# An antibody Fv against a DUF7662 domain

The binder covered two helices, a strand and the adjoining loops of a DUF7662 domain-containing protein from Eubacteriales, a surface that mixed hydrophobic and charged side chains.

Target sequence: MGMPKGDKYIGLTRFLEKSNEDKLTLSFAQIESLIGDSLPLSAKVHRAFWSNTKTHSVAYGWMNANYRTIDVDLGNELITFKKS

Starting Fv: VH: EVQLVESGPALVKPTQTLTLTCSFSGFSLSTGIIFVSWIRQPPGKALEWLALISLLDSSNYITYSSSLKTRLTISKDTSKSQVVLTMTNMDPVDTATYYCARSLLIPRRGESGLDLWGRGTLVTVSS VL: QPVLTQPPSASGTPGQRVTISCSGSSSNFGSLIVSWYQQVPGTAPKLLIYGNNKRPSGVPDRFSGSKSATSASLAISGLQSEDEADYYCAALPKYGYDRYVFGGGTKLTVL

In silico complex, binder last:
């Protein structure tokens, strides 16, 4: 789970910074499009991967853009982000 | 069959506002993110990118050419399969063929380039 | 925003290999993703190379792309008379998604 801080997920950060939406929902495939890389298996099976904690390097992908995850739907492969 | 078709006036007068519509059809939706760009080309001159918009319903992702951004507005209506560009205060130097083109962000692979172009529409700006 | 410089023209004879360069004016070129377009006079551009060096389906493998920190190149091997066209490089930020810049174009003449 220990990813370099911000590097892999920069594409997600840049997209969210520019989106200017209060809420948006992205699929795992769309997140993989934004980052240009695969999500790890833990992203697809563990809700905790998507938690809003600064001890998770992946959380900087959305928290650096001033977003938080507010819904994690592993069954439908959807993550909902809300502007902080 | 995947297509983009530009439509709009062939002739506008100086100072008028140009409105162009890009109608898209047959997009076989990949699991990625689709963008539509507008590009223009004055006769005998180079391509110039103008604006980009995401077709993602939950996104307001829009970008403009920095030199032209005060004159441009791009919008979409995905229920009508359309992207619309407006350009204010037209001048004879804005005479060009205007294209819309598609790009994709492909899962795990990134940006695809402008892989589909419309045939273009010539807009002449003259008195 | 980088300025992309291409030679205004290039030429070759059938069967030769020709390269067309695309150089950036700024230190940020290394973080850009380059694509290449062919435009036959009177037609819309057609994608030849994306992602610096990838060919879309239907583009012959005699077209290839390469990129360094300061420049990009399109190579056309086995030159054919039908390759006579204008060629444009374009670039956008690797993670920006949000701004294409086109080079000035290169007119390729086949003898």
């Amino acid at each position: 789970m220990g990813m370099p801080k911000g590097d892999k997920y920069i594409g997600l950060t840049r997209f969210l910074e520019k989106s200017n939406e209060d809420k948006l929902t992205l699929s795992f495939a769309q997140i993989e499009s934004l980052i240009g890389d695969s999500l790890p298996l833990s992203a697809k099976v563990h809700r905790a991967f998507w938690s809003n904690t600064k001890t998770h390097s992946v959380a900087y992908g959305w928290m650096n853009a001033n977003y938080r995850t507010i819904d994690v739907d592993l069954g439908n492969e959807l993550i909902t982000f809300k502007k902080s | 069959e995947v297509q983009l078709v530009e439509s709009g006036p062939a002739l506008v007068k100086p100072t008028q506002t140009l409105t162009l519509t890009c109608s898209f059809s047959g997009f076989s939706l990949s699991t990625g993110i689709i963008f539509v760009s507008w590009i223009r080309q004055p006769p005998g001159k180079a391509l110039e990118w103008l604006a980009l918009i995401s077709l993602l319903d939950s996104s307001n992702y829009i970008t403009y050419s920095s030199s032209l951004k005060t004159r441009l507005t791009i919008s979409k209506d995905t229920s009508k399969s359309q992207v619309v560009l407006t350009m204010t205060n037209m001048d004879p130097v804005d005479t060009a063929t205007y294209y819309c083109a598609r790009s994709l962000l492909i899962p795990r692979r990134g940006e695809s380039g402008l892989d589909l172009w419309g045939r273009g529409t010539l807009v002449t700006v003259s008195s | 925003q980088p300025v992309l410089t291409q030679p205004p023209s290039a030429s070759g004879t059938p069967g030769q290999r020709v390269t067309i360069s695309c150089s950036g004016s700024s230190s940020n070129f290394g973080s850009l993703i380059v694509s290449w377009y062919q435009q036959v006079p009177g037609t819309a551009p057609k994608l030849l190379i994306y992602g610096n060096n990838k060919r879309p389906s239907g583009v012959p493998d005699r077209f290839s792309g390469s990129k360094s920190a300061t420049s990009a190149s399109l190579a056309i091997s086995g030159l054919q008379s039908e390759d006579e066209a204008d060629y444009y490089c374009a670039a956008l930020p690797k993670y920006g998604y949000d701004r294409y810049v086109f080079g000035g174009g290169t007119k390729l003449t086949v003898l």

H: and L: mark the binder's heavy and light chains, each numbered sequentially, and residues without a prefix belong to the target. Every structure and outcome here came from computation, not experiment. Each round made replacements in the baseline, the best design up to that point.

## The first helix and the loop beyond it

Round 1 combined H:S58T, L:Y95L and L:Y97G, and the variant was expected to bind far more weakly than the baseline. It had no reliable pose. Originally, H:S58 hydrogen-bonded to the T25 backbone, L:Y95 lay against I10 and G11, and L:Y97 covered G11, F15 and L34 while hydrogen-bonding to the backbone of G11 and L34. Removing both rings plausibly stripped this hydrophobic patch of its cover, though no replacement was tested alone.

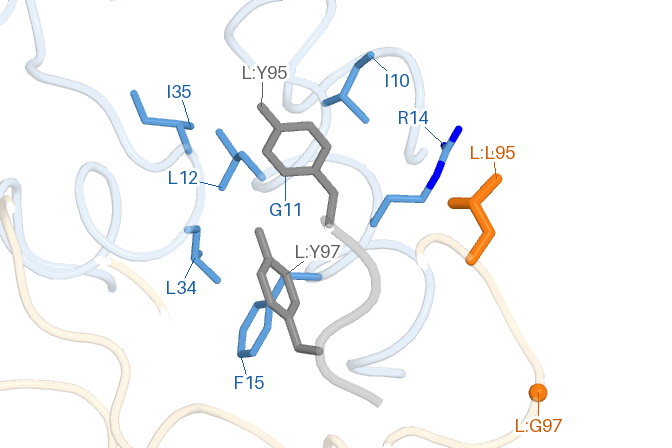
L:Y95L and L:Y97G laid onto the earlier pose near I10, G11, F15 and L34, with old side chains gray, new ones orange and target residues blue. In every panel, a dashed line is a polar contact in that particular model; only those that persist from model to model count as bonds in the text.

In round 2, H:N60S with L:R99S appeared to improve predicted binding greatly. H:N60 had rested on E21 and hydrogen-bonded to it through its own backbone. The serine kept that bond and added side-chain bonds to E21 and the S19 backbone, while H:S58 lost its bond to T25. A short hydroxyl may suit this polar loop, but L:R99S could also have contributed, despite neither residue there making steady contact. Both replacements entered the baseline.

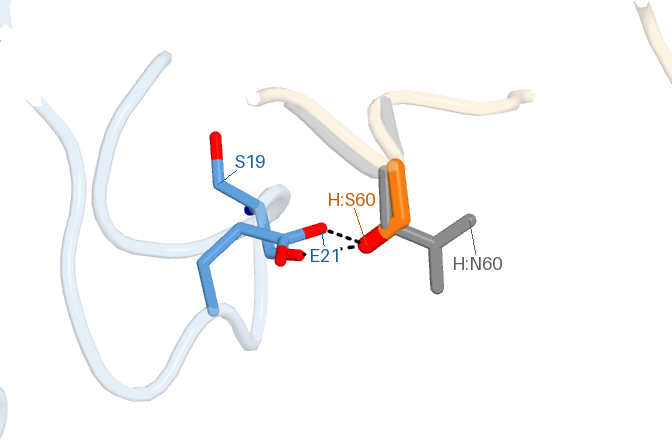
H:N60S beside S19 and E21.

For H:S59A in round 3, the computed outcome was essentially flat. The serine had only grazed F15, S19, E21 and L24, whereas alanine settled against E21 and L24. H:S58 regained its bond to T25, but H:S60 lost its side-chain bonds and H:F35 left F15. These shifts may have cancelled out, and the serine stayed.

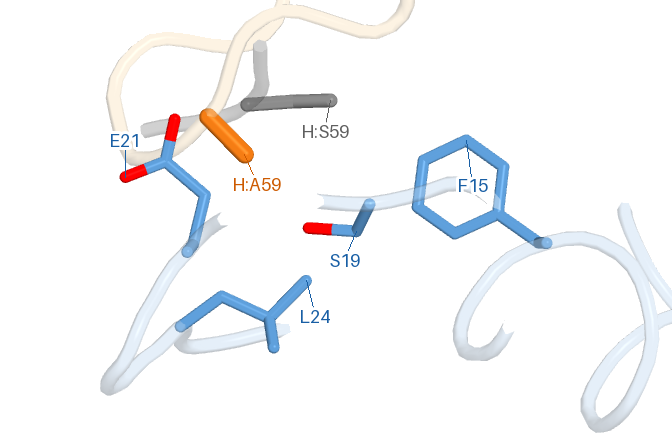
H:S59A among F15, S19, E21 and L24.

Round 4 paired H:S54N with L:Y95F and, versus the baseline, was predicted to bind worse. The asparagine brushed F15, where serine had made no steady contact, and the phenylalanine extended the tyrosine's contact from I10 to G11. However, H:F35 left F15 and H:S60 lost its side-chain bonds. The larger residue at H:54 may have disturbed its neighbors.

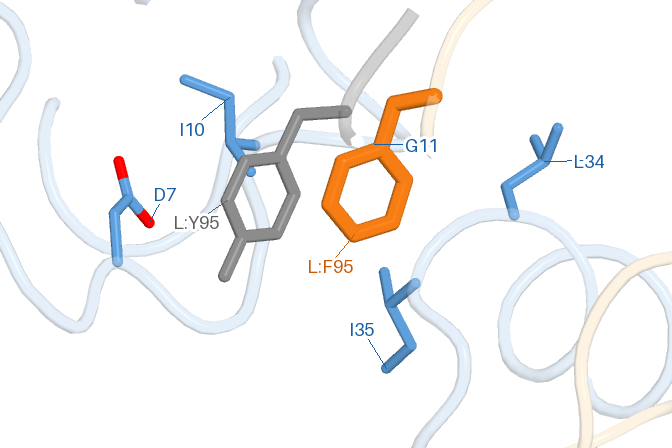
L:Y95F near I10, G11, L34 and I35.

## The second helix and its surroundings

Round 5 brought H:I33L, H:S58R and H:Y61F, which, put simply, made the modelled binder stick far less tightly. H:L33 added F15 to the isoleucine's contacts with Q30 and L34, and H:F61 added S19 to the tyrosine's F15 and K18. H:R58, like the serine, only skimmed the target. Meanwhile, H:S60 lost its side-chain bonds and H:R108 its backbone bond to E32, so extra packing apparently did not compensate for lost polar contacts.

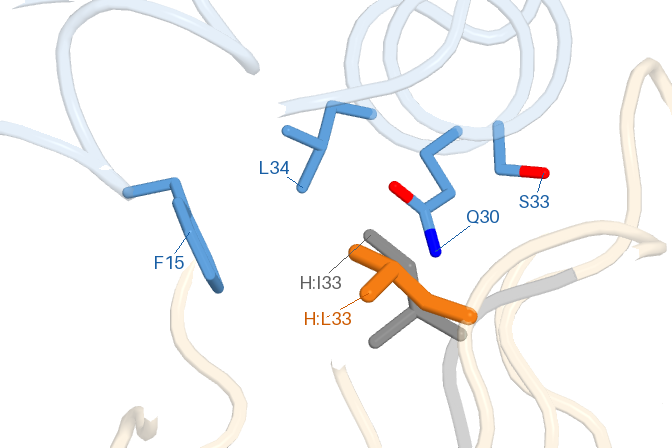
H:I33L near F15, Q30, S33 and L34.

The thing to know about H:L105I, in round 6, was that it sharply weakened the predicted interaction. Leucine had lain against S33 and L34, with its backbone hydrogen-bonded to S33. Isoleucine kept the S33 contacts but lost L34, and H:R108 lost its backbone bond to E32 and its packing on E32 and D37. Isoleucine branches closer to the backbone, which may have shifted CDR-H3. Even an isomer can be a poor substitute.

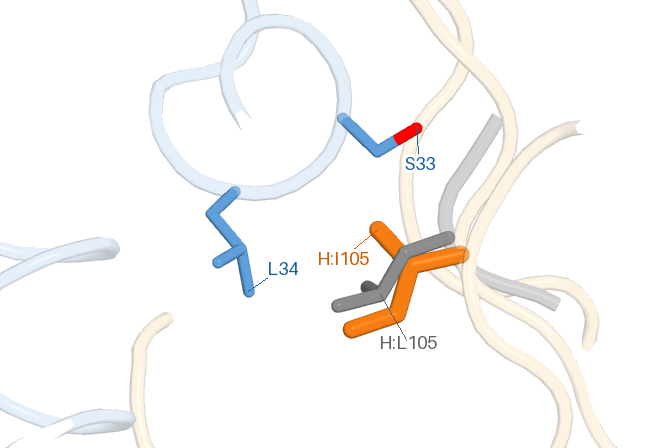
H:L105I beside S33 and L34.

## The polar loop and the hydrophobic patch

Round 7's H:S60R variant was expected to bind more weakly than the baseline. Arginine traded the serine's hydrogen bonds with S19 and E21 for a bond to the N20 backbone, plus packing and a salt bridge with E21. Elsewhere, H:F35 left F15, and L:Y97 came away from F15 and L34. The charge was complementary, but the long side chain may have eased the binder off the hydrophobic patch.

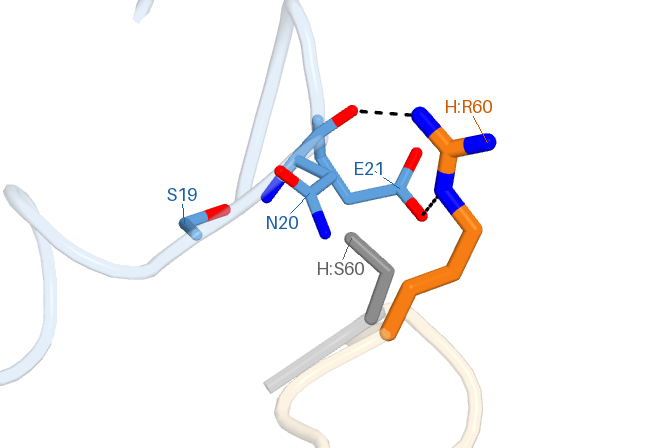
H:S60R beside S19, N20 and E21.

In round 8, H:S58L with L:Y95F appeared to impair modelled binding. Leucine made only glancing contact near the strand, as serine had, and offered no hydroxyl. L:F95 reached G11 and I35 as well as I10, but L:Y97 again lost its packing on F15 and L34. Either replacement could have been responsible.

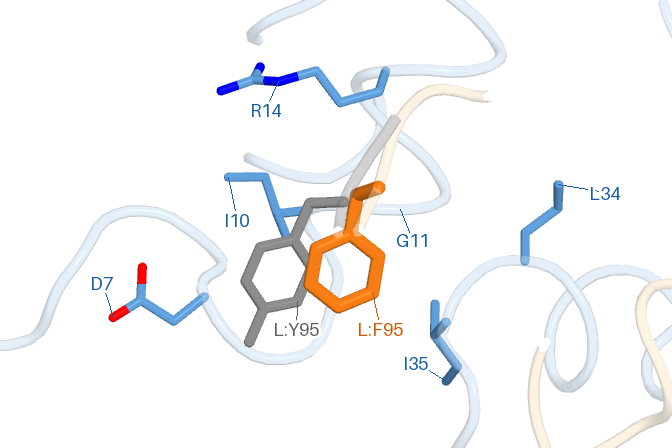
L:Y95F near I10, G11, R14 and I35.

Round 9 introduced H:I33F, H:F35Y and H:R109G, with a strongly negative computed outcome. In the baseline, H:I33 sat on Q30 and L34, H:F35 sat on F15, and H:R109 grazed G36. Added bulk in CDR-H1 or a more flexible CDR-H3 might have been the cause, but the variant gave no trustworthy pose to inspect.

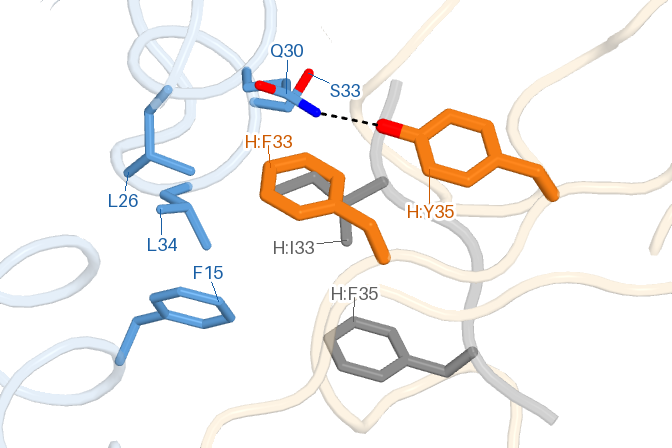
H:I33F and H:F35Y with F15, Q30 and L34.

Round 10 combined H:S30F, H:E111Y and L:Y95F and, versus the baseline, was predicted to bind better. Neither heavy-chain position made steady target contact before or after. L:F95 added G11 to the I10 contact, and H:S58 packed against L24 and recovered its bond to T25, while H:S60 lost its bond to S19. Since L:Y95F had also featured in the weaker variants of rounds 4 and 8, the gain could not be assigned to it, and the heavy-chain changes may have acted indirectly. All three were carried forward.

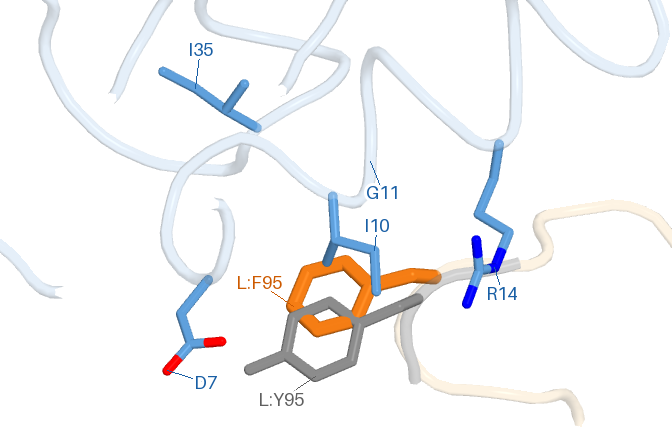
L:Y95F with I10, G11, R14 and I35.

## CDR-L3 and the edges of the site

Round 11 tested L:F95M with L:D98Y, which made the modelled binder hold on far less tightly. No dependable pose emerged. The pair removed the ring lying over I10 and G11, along with an acidic side chain close to K18. Flexible methionine may cover that surface less well, and tyrosine cannot match lysine's charge, but these effects were not separated.

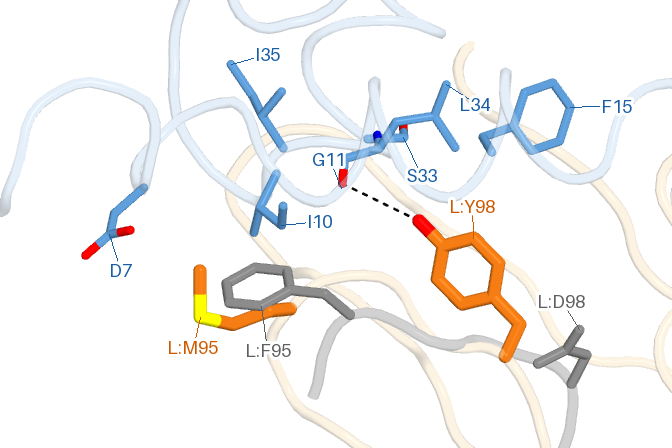
L:F95M and L:D98Y with I10, G11, F15 and I35.

The main point about round 12, H:S60N with H:P107Y, was that it greatly weakened the predicted interaction. The restored asparagine rested on E21, which serine only brushed in this baseline. Proline had sat on A29, whereas tyrosine reached E32 and G36 through S38 and hydrogen-bonded with S33 and S38. Yet H:L105 lost its bond to S33, H:I33 left S33 and H:S58 left L24. Losing proline's rigidity may have rearranged CDR-H3, although undoing a round 2 replacement could also have mattered.

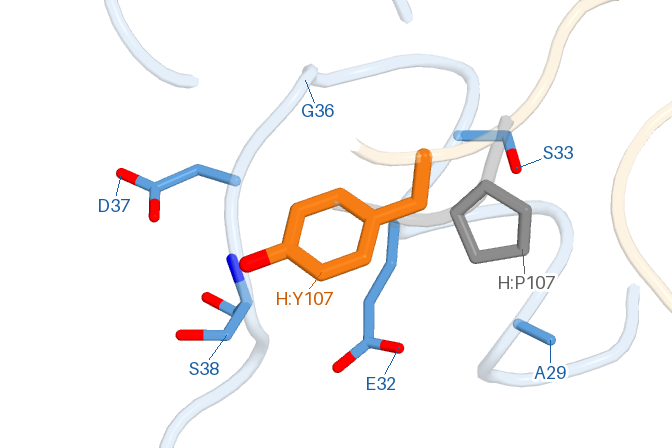
H:P107Y near A29, E32, S33 and G36 through S38.

Round 13's L:G96Q variant was expected to bind more strongly than the baseline. Glycine had made no steady contact, while glutamine lay against R14. Neighboring L:F95 gained I35, though H:S58 slipped off L24. A long, neutral polar side chain plausibly suited the arginine's flank. This lone replacement joined the baseline.

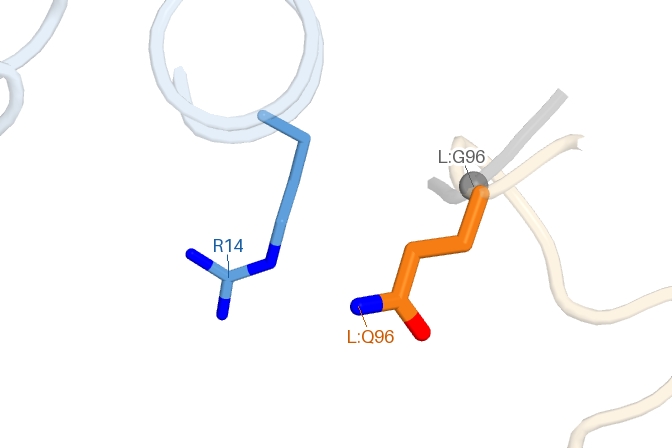
L:G96Q beside R14.

## The heavy-chain loops along the helices

In round 14, H:L56K, H:S58E and H:S59A appeared to impair predicted binding severely. H:L56 and H:S59 had both packed against F15. Lysine met Q30 instead, and alanine merely skimmed E21 and L24. H:E58 stayed as peripheral as serine, and H:S60 lost its side-chain bond to E21. Because H:S59A alone had been neutral in an earlier baseline, the new charges were the likelier cause.

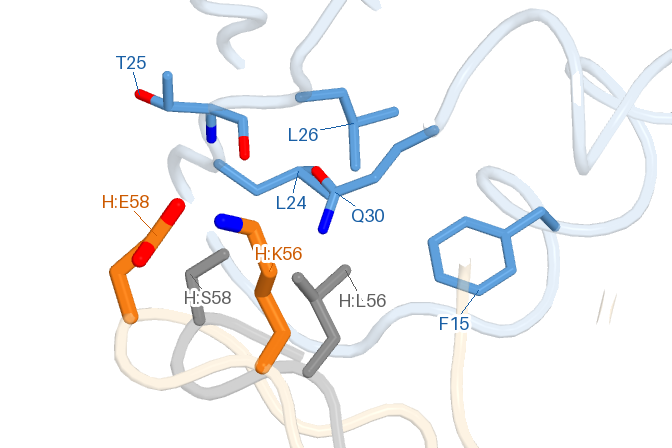
H:L56K and H:S58E near F15, L24, T25 and Q30.

For round 15's H:T31S, H:I33F and L:F95L, the computed outcome was heavily negative. Position H:31 kept its light touch on S27, A29 and Q30. H:F33 added F15 to the isoleucine's contacts, while H:L56 lost F15, perhaps crowded out. L:L95 only grazed the surface where phenylalanine had packed against I10, G11, R14 and I35. A new H:S60 bond to N20 and a salt bridge from L:D98 to K18 apparently did not make up the difference.

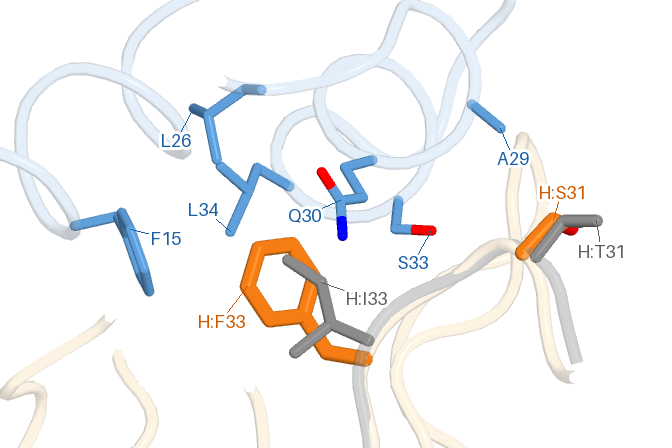
H:I33F and H:T31S near F15, A29, Q30 and L34.

Round 16 made H:R108S, which was predicted to bind worse than the baseline. Serine preserved the backbone bonds to E32 and D37 and the packing on D37, and it hydrogen-bonded to S38. It lacked the arginine's salt bridge to E32 and its packing on E32 and S38. Although L:D98 gained a salt bridge to K18, this acidic edge seemed to prefer a long, positive side chain.

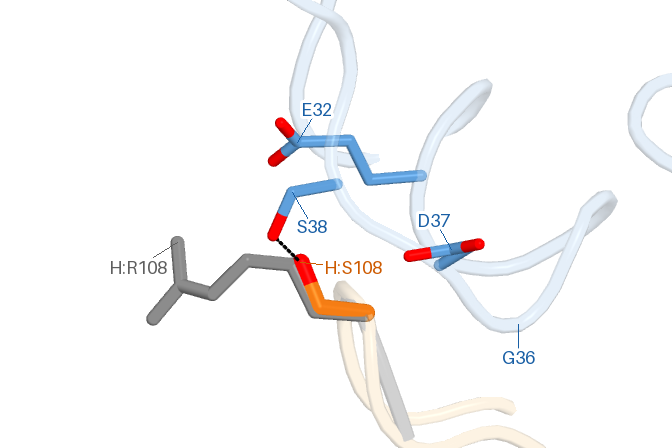
H:R108S beside E32, G36, D37 and S38.

## The whole interface

The best design was the round 13 baseline, carrying H:S30F, H:N60S, H:E111Y, L:Y95F, L:G96Q and L:R99S. It had a confidently modelled interface and was predicted to bind far better than the starting Fv.

Final Fv: VH: EVQLVESGPALVKPTQTLTLTCSFSGFSLFTGIIFVSWIRQPPGKALEWLALISLLDSSSYITYSSSLKTRLTISKDTSKSQVVLTMTNMDPVDTATYYCARSLLIPRRGYSGLDLWGRGTLVTVSS VL: QPVLTQPPSASGTPGQRVTISCSGSSSNFGSLIVSWYQQVPGTAPKLLIYGNNKRPSGVPDRFSGSKSATSASLAISGLQSEDEADYYCAALPKFQYDSYVFGGGTKLTVL

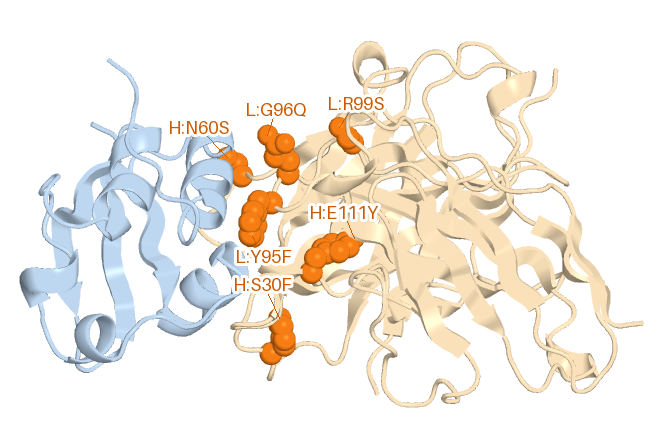
The final complex, with the target pale blue, the binder pale orange and side chains that differ from the start as orange spheres.

The predictions favored hydrophobic cover on the helices: H:L56 and H:Y61 on F15, H:I33 and H:L105 on S33 and L34, and an aromatic L:95 over I10, G11 and I35. At the polar edges they favored a small hydroxyl at H:60 beside E21, glutamine at L:96 against R14 and arginine at H:108 against E32, with H:P107 retained at A29.

Single replacements argued against isoleucine at H:105, arginine at H:60 and serine at H:108. Combined replacements suggested, less firmly, avoiding larger or charged residues at H:58, charge at H:56, extra bulk at H:33 and loss of the CDR-L3 rings. Overall, the predictions tended to favor new contacts that left the existing helix packing and CDR-H3 backbone bonds intact.